A helical minibinder against a NUDIX domain protein

The surface covered by the binder was a patchwork of strands and loops, with aromatic side chains in one area and a helix rich in glutamates alongside. It belonged to a NUDIX domain-containing protein from Alphaproteobacteria. The structures and binding outcomes that follow were all computed, and none was measured.

The target sequence: MTTRFGRIVSPALHAYHRAAKLARIGRWPLTIGVRIIVRDADARVLLVRHTYAPGWHFPGGAVDKREAAADAAVRELREEALIEAIAPPRLVGVYLSLTQNKSDHILFFEAGEWRPAAGKARPLEIAETGFFPADALPEGTTGATRRRLAELSGEAAQSAAW

The starting binder, 79 residues long: GETDLERVDRVLTELKEDYGARILAGELTAQEAERKLAKIMSYIREGYADNPEILRVAEERGGEVLARIEEAERERAAQ

Co-folded model of the target and the binder:
């Protein structure tokens, strides 16, 4: 005689969940992220500072399992900077970011036509945003940001590394 | 003041607790938490690209956050 609440969860099910957890702890999966460059009418570049990381970066984020990468870039622009994409962004390149045997692929986009989006609050994860001249970037602008700008200007060949 | 290593350690430790609690409360799905963690780790990797010690700690703590997400998901499903 058993009831739903009196049935003991099998030892095999508990062992399965513990083994699956341990396997995941021992590895960091391959991830896909996006970054996007946005320019204003004066060719200034949109950069963001996050609360959880140092430096000024292109806006972006991770791609959801059921989300196209270009849609992720558009979503992150709206969420991080209150910018609505009017035209689809263009893929500039794909880059690898390797740290400690982890793989992160970053798809770098360039925004097309856009406009400011209505909104009352920025995400708590954003400390600051701004448009900056490419020749007067704020202190702490990351090397990856500077490398991408040098590639876009033709001062450097496109790298495979972010 | 707080060093960069201490900040990374603190932020990821706080995320572990926050995401775990929010998943158990049904305020955050495991999929949403995993996406948020992936974003955070991506920017940490960029910001600390030249600091392998900080990156090593961040990867270790990020793995612990992911494990907590998965544990909280299982615990919620068992409620």
């Amino acid at each position: 005689m058993t009831t739903r609440f009196g049935r003991i969860v099998s030892p095999a099910l508990h062992a399965y969940h513990r083994a699956a957890k341990l396997a995941r702890i021992g590895r960091w999966p391959l991830t896909i992220g996006v970054r996007i460059i946005v320019r204003d009418a004066d060719a200034r570049v949109l950069l963001v500072r996050h609360t959880y990381a140092p430096g000024w970066h292109f806006p972006g984020g991770a791609v959801d399992k059921r989300e196209a990468a270009a849609d992720a870039a558009v979503r992150e622009l709206r969420e991080e900077a209150l910018i609505e994409a009017i035209a689809p962004p263009r893929l500039v390149g794909v880059y690898l970011s390797l740290t400690q045997n982890k793989s992160d692929h970053i798809l770098f986009f360039e925004a097309g036509e856009w406009r400011p989006a209505a909104g009352k609050a920025r995400p708590l994860e954003i400390a600051e945003t701004g448009f900056f001249p490419a020749d007067a970037l704020p202190e702490g602008t990351t090397g990856a940001t500077r490398r991408r700008l040098a590639e876009l200007s033709g001062e450097a060949a496109q790298s495979a590394a972010w | 003041g707080e060093t960069d290593l201490e900040r990374v350690d603190r932020v990821l430790t706080e995320l572990k607790e926050d995401y775990g609690a929010r998943i158990l409360a049904g305020e955050l799905t495991a999929q949403e938490a995993e996406r948020k963690l992936a974003k955070i780790m991506s920017y940490i990797r960029e910001g600390y690209a030249d600091n392998p010690e900080i990156l090593r700690v961040a990867e270790e703590r990020g793995g612990e956050v992911l494990a907590r997400i998965e544990e909280a998901e299982r615990e919620r499903a068992a409620q």

At the outset, the binder's second helix made most of the contacts. Each design changed one binder residue and was compared with the reference, meaning the best design up to that point.

1. R56→K, in the binder's third helix, left predicted binding essentially unchanged. The arginine had only grazed target Q100, and the lysine found no lasting partner. Exchanging one positive side chain for another at the fringe of the interface seemed to matter little, and the starting design remained the reference.

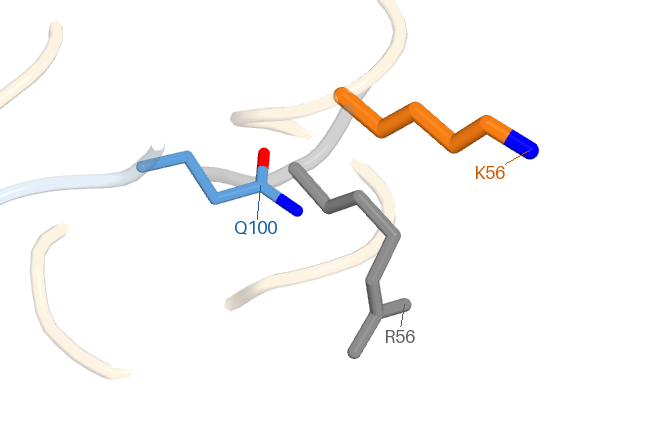
R56→K near target Q100, with the old side chain in gray, the new one in orange and target residues in blue. These views use one predicted model apiece and draw its polar contacts as dashes; only those that persist from model to model count as bonds in the text.

2. With R35→W, in the second helix, predicted affinity fell. The binder's arginine had rested against target A62 and D64 and formed a salt bridge with D64, despite the positive target R75 nearby. Tryptophan still touched D64 but had no charge to pair with it. Binder K39 and E46 also lost contacts. The lost salt bridge probably contributed, and arginine stayed.

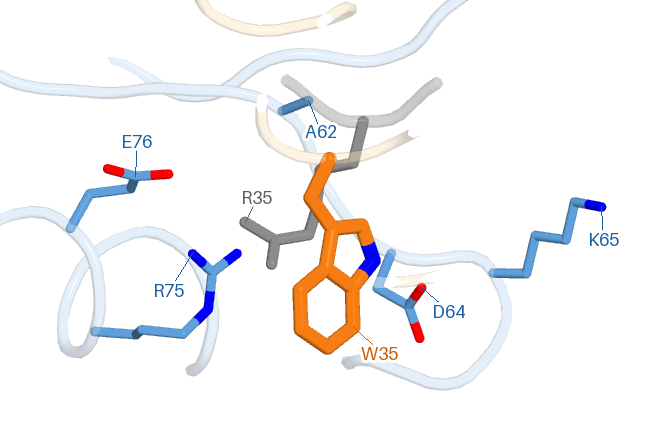
R35→W with target A62, D64, K65, R75 and E76.

3. K39→R, one turn along that helix, underperformed in silico and was dropped. The lysine had formed salt bridges with target E76 and E80. Arginine kept both and reached target E125 too, while binder Y43 gained a hydrogen bond and binder S42 lost one. These contacts did not clearly explain the decline, though the broader arginine tip may have fitted the acidic site less well.

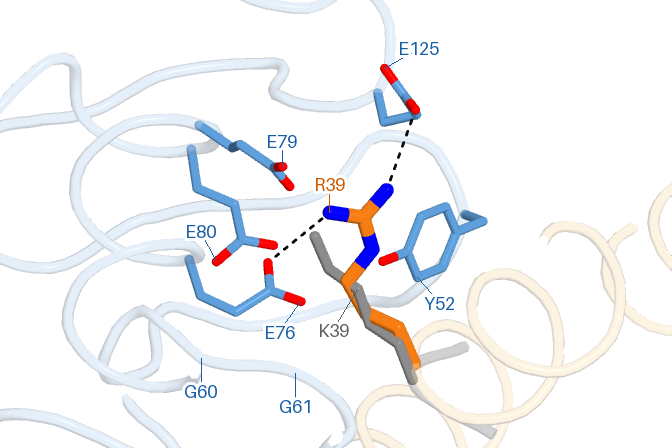
K39→R with target G60, G61, E76, E79, E80 and E125.

4. G47→P, late in the second helix, was predicted to be damaging. Glycine had lightly brushed target P54, H57 and T142. Proline sat against P54, but the whole binder shifted: its first helix picked up contacts, while binder S42 lost its hydrogen bonds to target R35 and D104. Proline is rigid and cannot donate a backbone hydrogen bond, so it may have strained the helix. Glycine was retained.

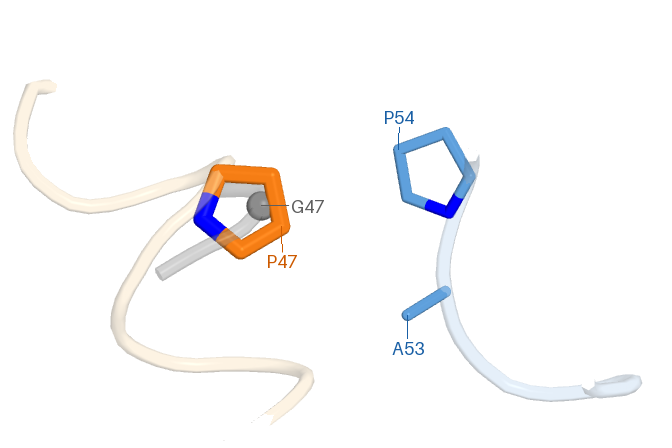
G47→P with target A53 and P54, the old binder overlaid on the new pose.

5. E14→L, in the first helix, outperformed the reference in silico. The glutamate had made no persistent contact, whereas leucine lay against target L124. Binder L15 and D18 also met L124, and binder V11 met target T51, although binder S42 and E46 gave up some contacts. A nonpolar side chain plausibly helped the first helix settle against this leucine-bearing loop. This design became the reference.

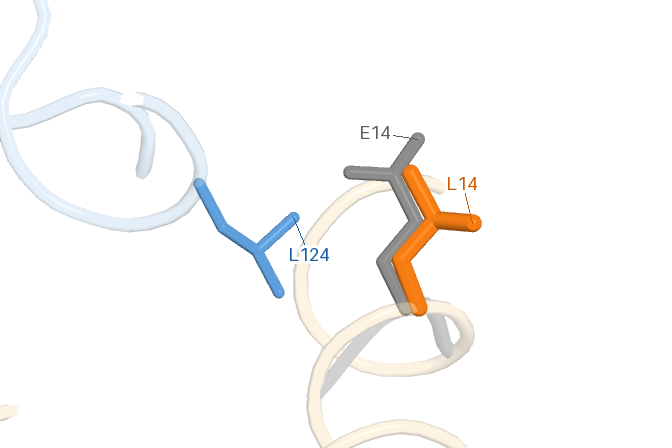
E14→L with target L124, the old binder overlaid on the new pose.

6. Predicted binding was reduced by Y48→F, toward the end of the second helix. Both rings lay against target P54, and the discarded hydroxyl had no identified hydrogen bond to the target. Elsewhere, binder K39 gained a hydrogen bond to the backbone of target G60, but contacts were lost, including that of binder L14 with target L124. Nothing local accounted for the result, and tyrosine was kept.

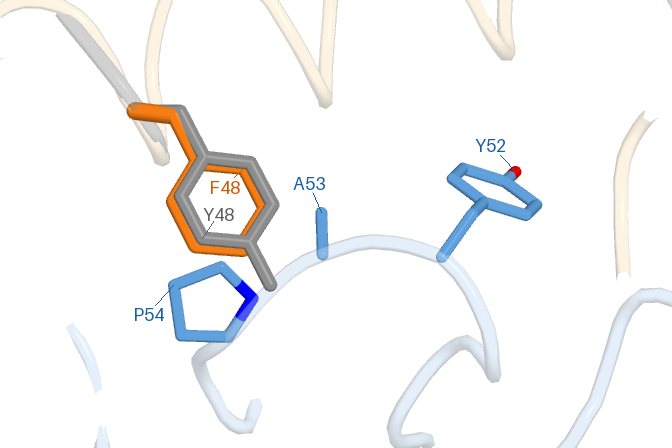
Y48→F with target Y52, A53 and P54.

7. Y43→Q, in the middle of the second helix, scored below the reference in the predictions. The tyrosine had nestled among target R35, H50, Y52 and H57, hydrogen bonding to R35 and to the backbone of F58 and G60. Glutamine made its own hydrogen bonds to H50 and Y52, but packed only against Y52, and the binder moved. A slim polar side chain was apparently a poor substitute in this ring-lined pocket, so it was not adopted.

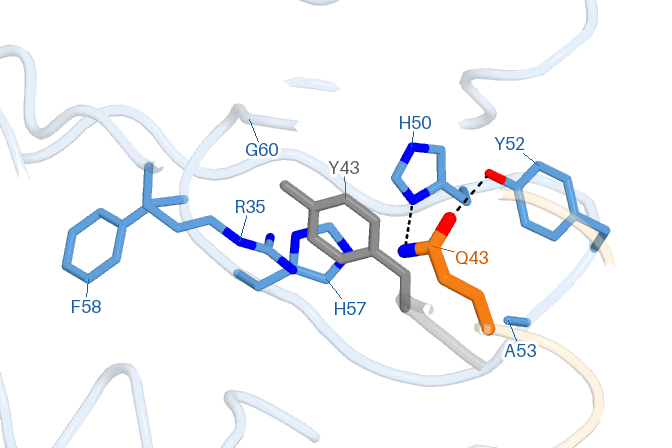
Y43→Q with target R35, H50, Y52, H57, F58 and G60.

8. I40→A, also in the second helix, was predicted to be advantageous. Alanine touched target Y52, just as isoleucine had. Binder L15 now reached Y52 as well, binder Y19 met target E125, and binder K39 hydrogen bonded to the backbone of target G60. K39 lost some packing, and binder L14 left target L124. Removing bulk may have let both helices close around Y52. The new reference carried E14→L + I40→A.

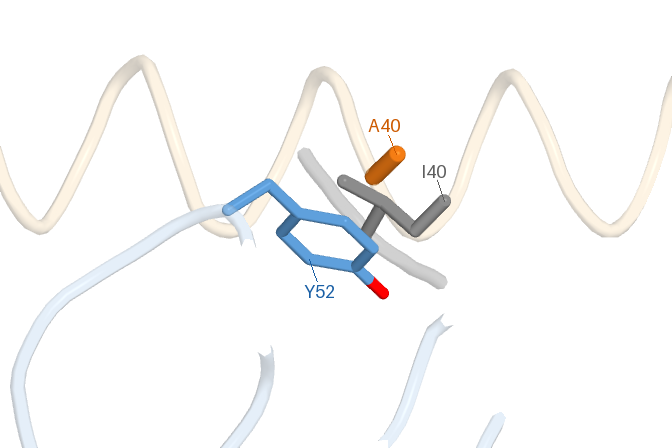
I40→A with target Y52.

9. L15→M, in the first helix, was tolerated in silico, with no clear gain. Leucine had contacted target Y52, L124 and E125, and methionine held on to Y52 and L124. Either nonpolar side chain seemed able to cover this patch. The reference kept its leucine.

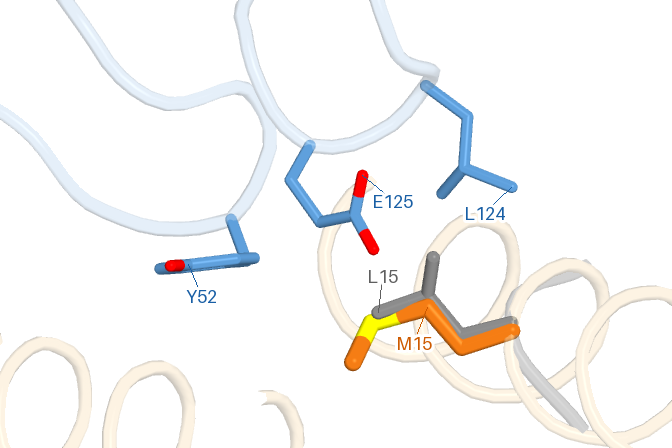
L15→M with target Y52, L124 and E125.

10. Predicted affinity dropped with G47→F, in the second helix. Phenylalanine leaned on target P54, which glycine had only skimmed. However, binder Y48 lost its own contact with P54, and binder L15 lost target Y52. As with proline, the added side chain may have disturbed a close approach to the target loop. Glycine stayed.

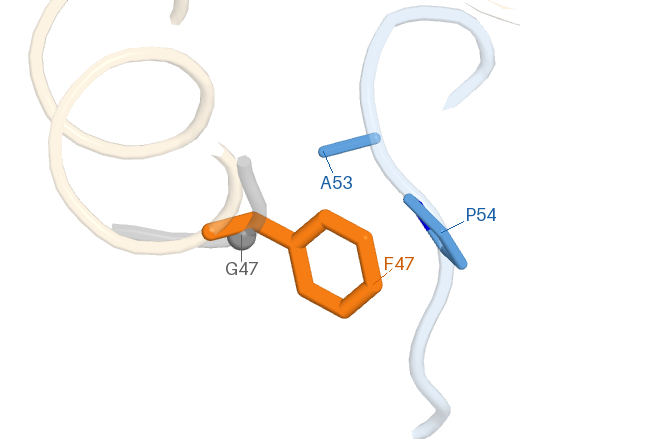
G47→F with target A53 and P54.

11. K39→R, now on the reference carrying E14→L + I40→A, again reduced predicted binding. Arginine preserved the salt bridges to target E76 and E80 and the hydrogen bond to the G60 backbone, and it added packing against E80. The contacts offered no explanation. The repeated result suggested that side-chain shape mattered here as well as charge, and lysine remained.

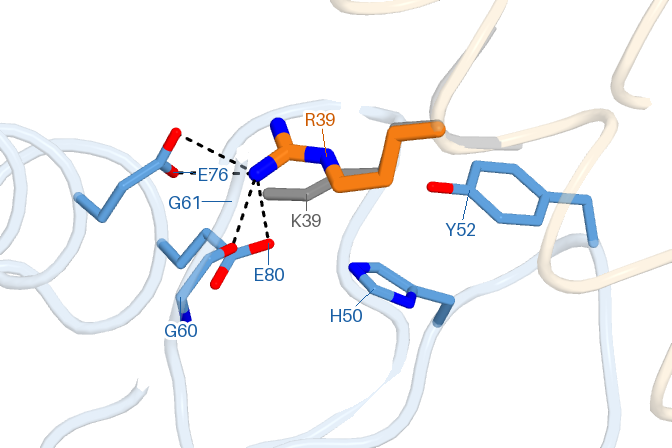
K39→R with target G60, G61, E76 and E80.

12. A67→R, in the third helix, improved predicted binding. Neither alanine nor arginine made sustained contact with the target, so the interface did not reveal why. An effect on the binder's own fold, or on its overall charge, was possible but unproven. The mutation was carried forward, giving a reference with E14→L + I40→A + A67→R.

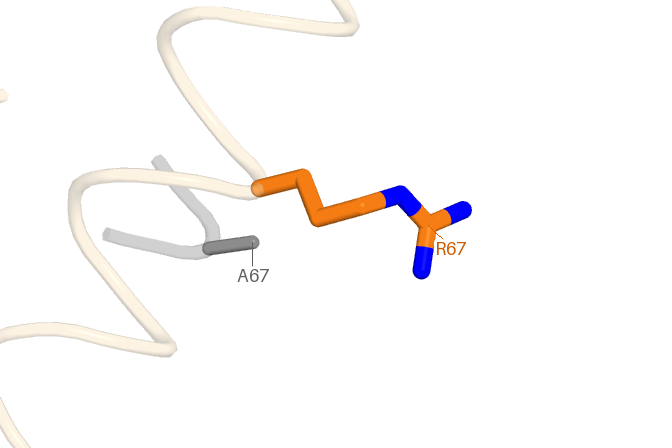
A67→R, with no target residue near enough to be drawn.

13. R35→W, repeated on this reference, underperformed in silico. By now the binder's arginine formed salt bridges with target D64, E76 and E79, still close to target R75. Tryptophan lost all of these and only grazed target A62. Both comparisons suggested that this acidic cluster favored a positive side chain over a bulky neutral ring, and arginine was kept.

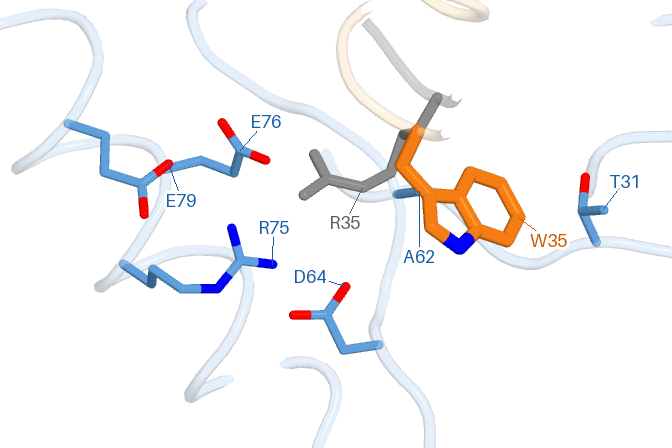
R35→W with target A62, D64, R75, E76 and E79.

14. For V8→A, early in the first helix, predicted binding was about the same. Valine had made marginal contact with target Y52, and alanine had no stable partner. Binder R7 lost its hydrogen bond to the backbone of target T51, while binder Y48 gained contact with target A53. These changes were either minor or offsetting, it seemed, and the reference stood.

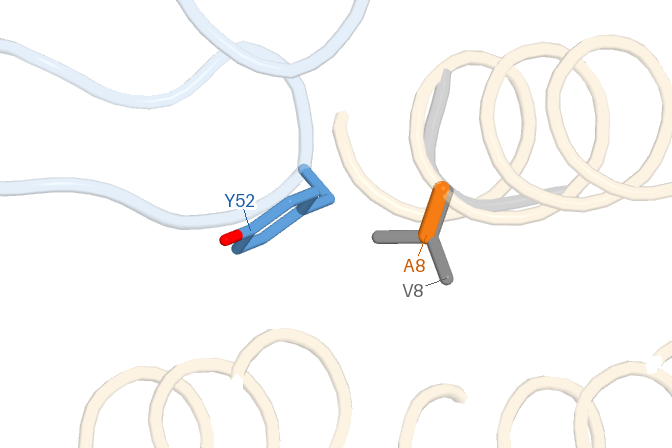
V8→A with target Y52.

15. E46→S, in the second helix, was predicted to be tolerated. In the starting design this glutamate had formed a salt bridge with target R35 and hydrogen bonds to T142, T145 and W162. In the current reference it merely brushed target T99, so little was probably at stake when serine lost that contact. With no gain, the mutation was set aside.

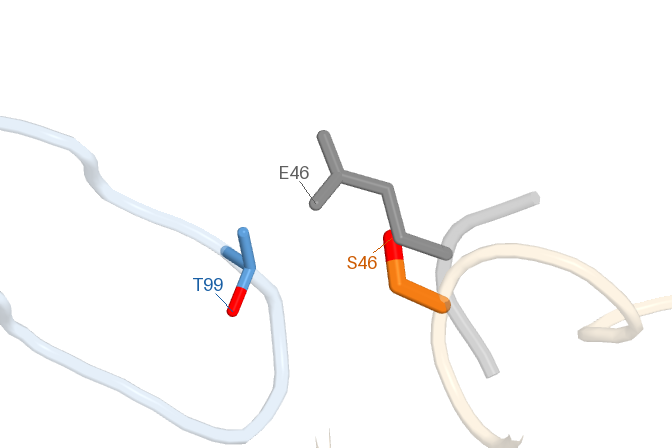
E46→S with target T99.

16. L66→V, in the third helix, scored level with the reference in the predictions. The leucine had lain against target W28 in the starting design, but that contact had since disappeared, and valine made no regular contact either. This fitted a position that now lay outside the interface. The reference was unchanged.

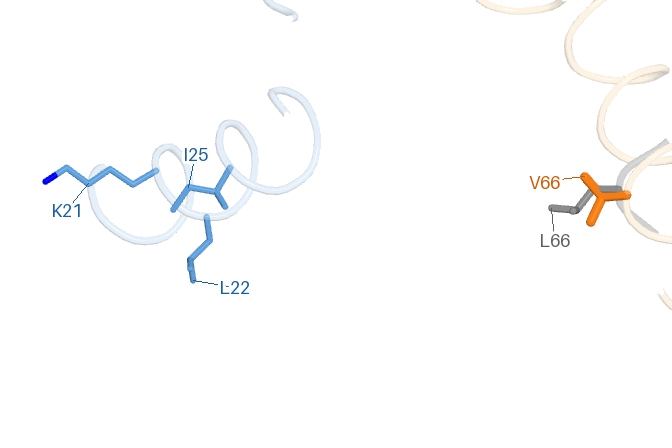
L66→V with target K21, L22 and I25.

17. Predicted affinity held about steady with Y43→L, in the second helix. Leucine retained the packing against target H50 and Y52, but lost H57 and the hydrogen bond to target R35. Binder K39 also lost its salt bridge to target E76, while binder R35 gained contact with target A62. Nonpolar bulk appeared sufficient in this pocket even without a ring, though tyrosine stayed in the reference.

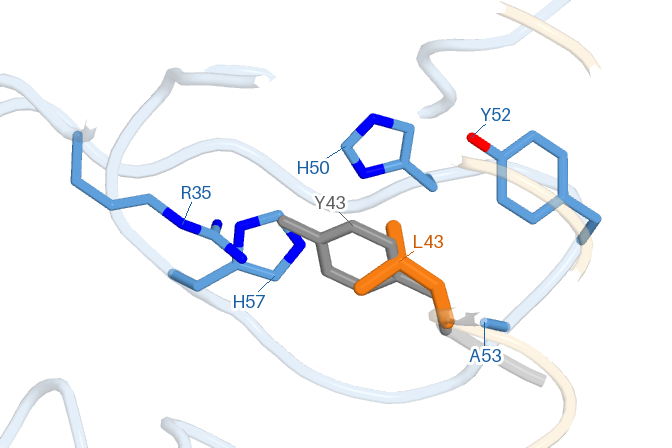
Y43→L with target R35, H50, Y52 and H57.

18. Y43→F likewise left predicted binding unchanged and was not carried forward. Phenylalanine kept the contacts with target H50, Y52 and H57, giving up only the hydrogen bond to target R35. The hydroxyl therefore looked dispensable. Together with leucine and glutamine, this pointed to nonpolar packing as the main job of position 43, although glutamine had been tested on an earlier reference.

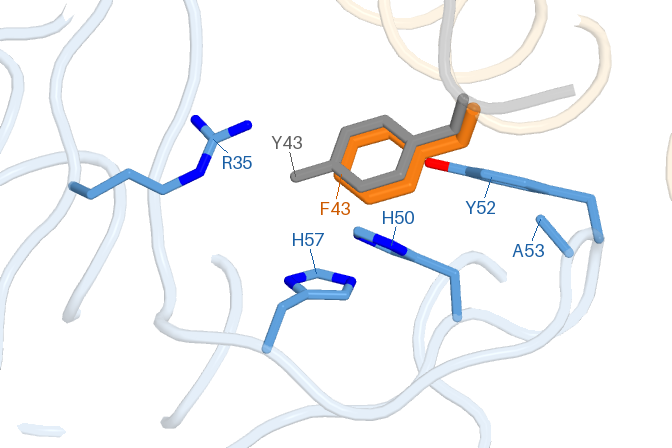
Y43→F with target R35, H50, Y52 and H57.

The best design overall was design 12, which combined E14→L + I40→A + A67→R. It scored far above the starting binder in predicted binding, and its interface was modelled with confidence.

Its sequence: GETDLERVDRVLTLLKEDYGARILAGELTAQEAERKLAKAMSYIREGYADNPEILRVAEERGGEVLRRIEEAERERAAQ

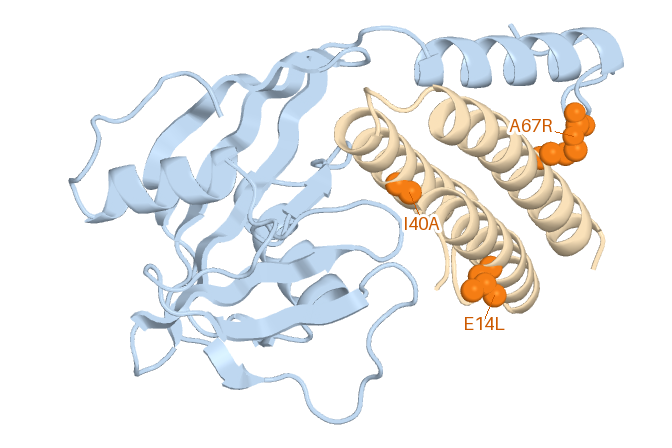
The final complex, with the target in pale blue, the binder in pale orange and the side chains that differ from the start as orange spheres.

What the predictions favored against this target was, first, positive charge facing the acidic cluster. Binder R35 paired with target D64, E76 and E79, and binder K39 with E76 and E80. Tryptophan at 35 and arginine at 39 were substitutions to avoid, each having reduced predicted binding in both settings tested. Binder K36 also paired with target E79, but was never varied.

The second preference was nonpolar packing around target Y52, which was shared by binder V11, L15, A40, Y43 and I44. Position 43 accepted tyrosine, phenylalanine or leucine, whereas glutamine was disfavored. Position 15 took leucine or methionine, and at position 40 the smaller alanine was preferred to isoleucine. Beside target P54, the predictions favored glycine over proline or phenylalanine at 47, and tyrosine over phenylalanine at 48.

Finally, the binder's first helix covered the target loop bearing L124 and E125, through L15, D18 and Y19. Leucine was favored over glutamate at 14, although its own contact did not persist, and arginine over alanine at 67, for reasons the contacts did not show. Positions 8, 46, 56 and 66 tolerated the substitutions tried, with no predicted benefit.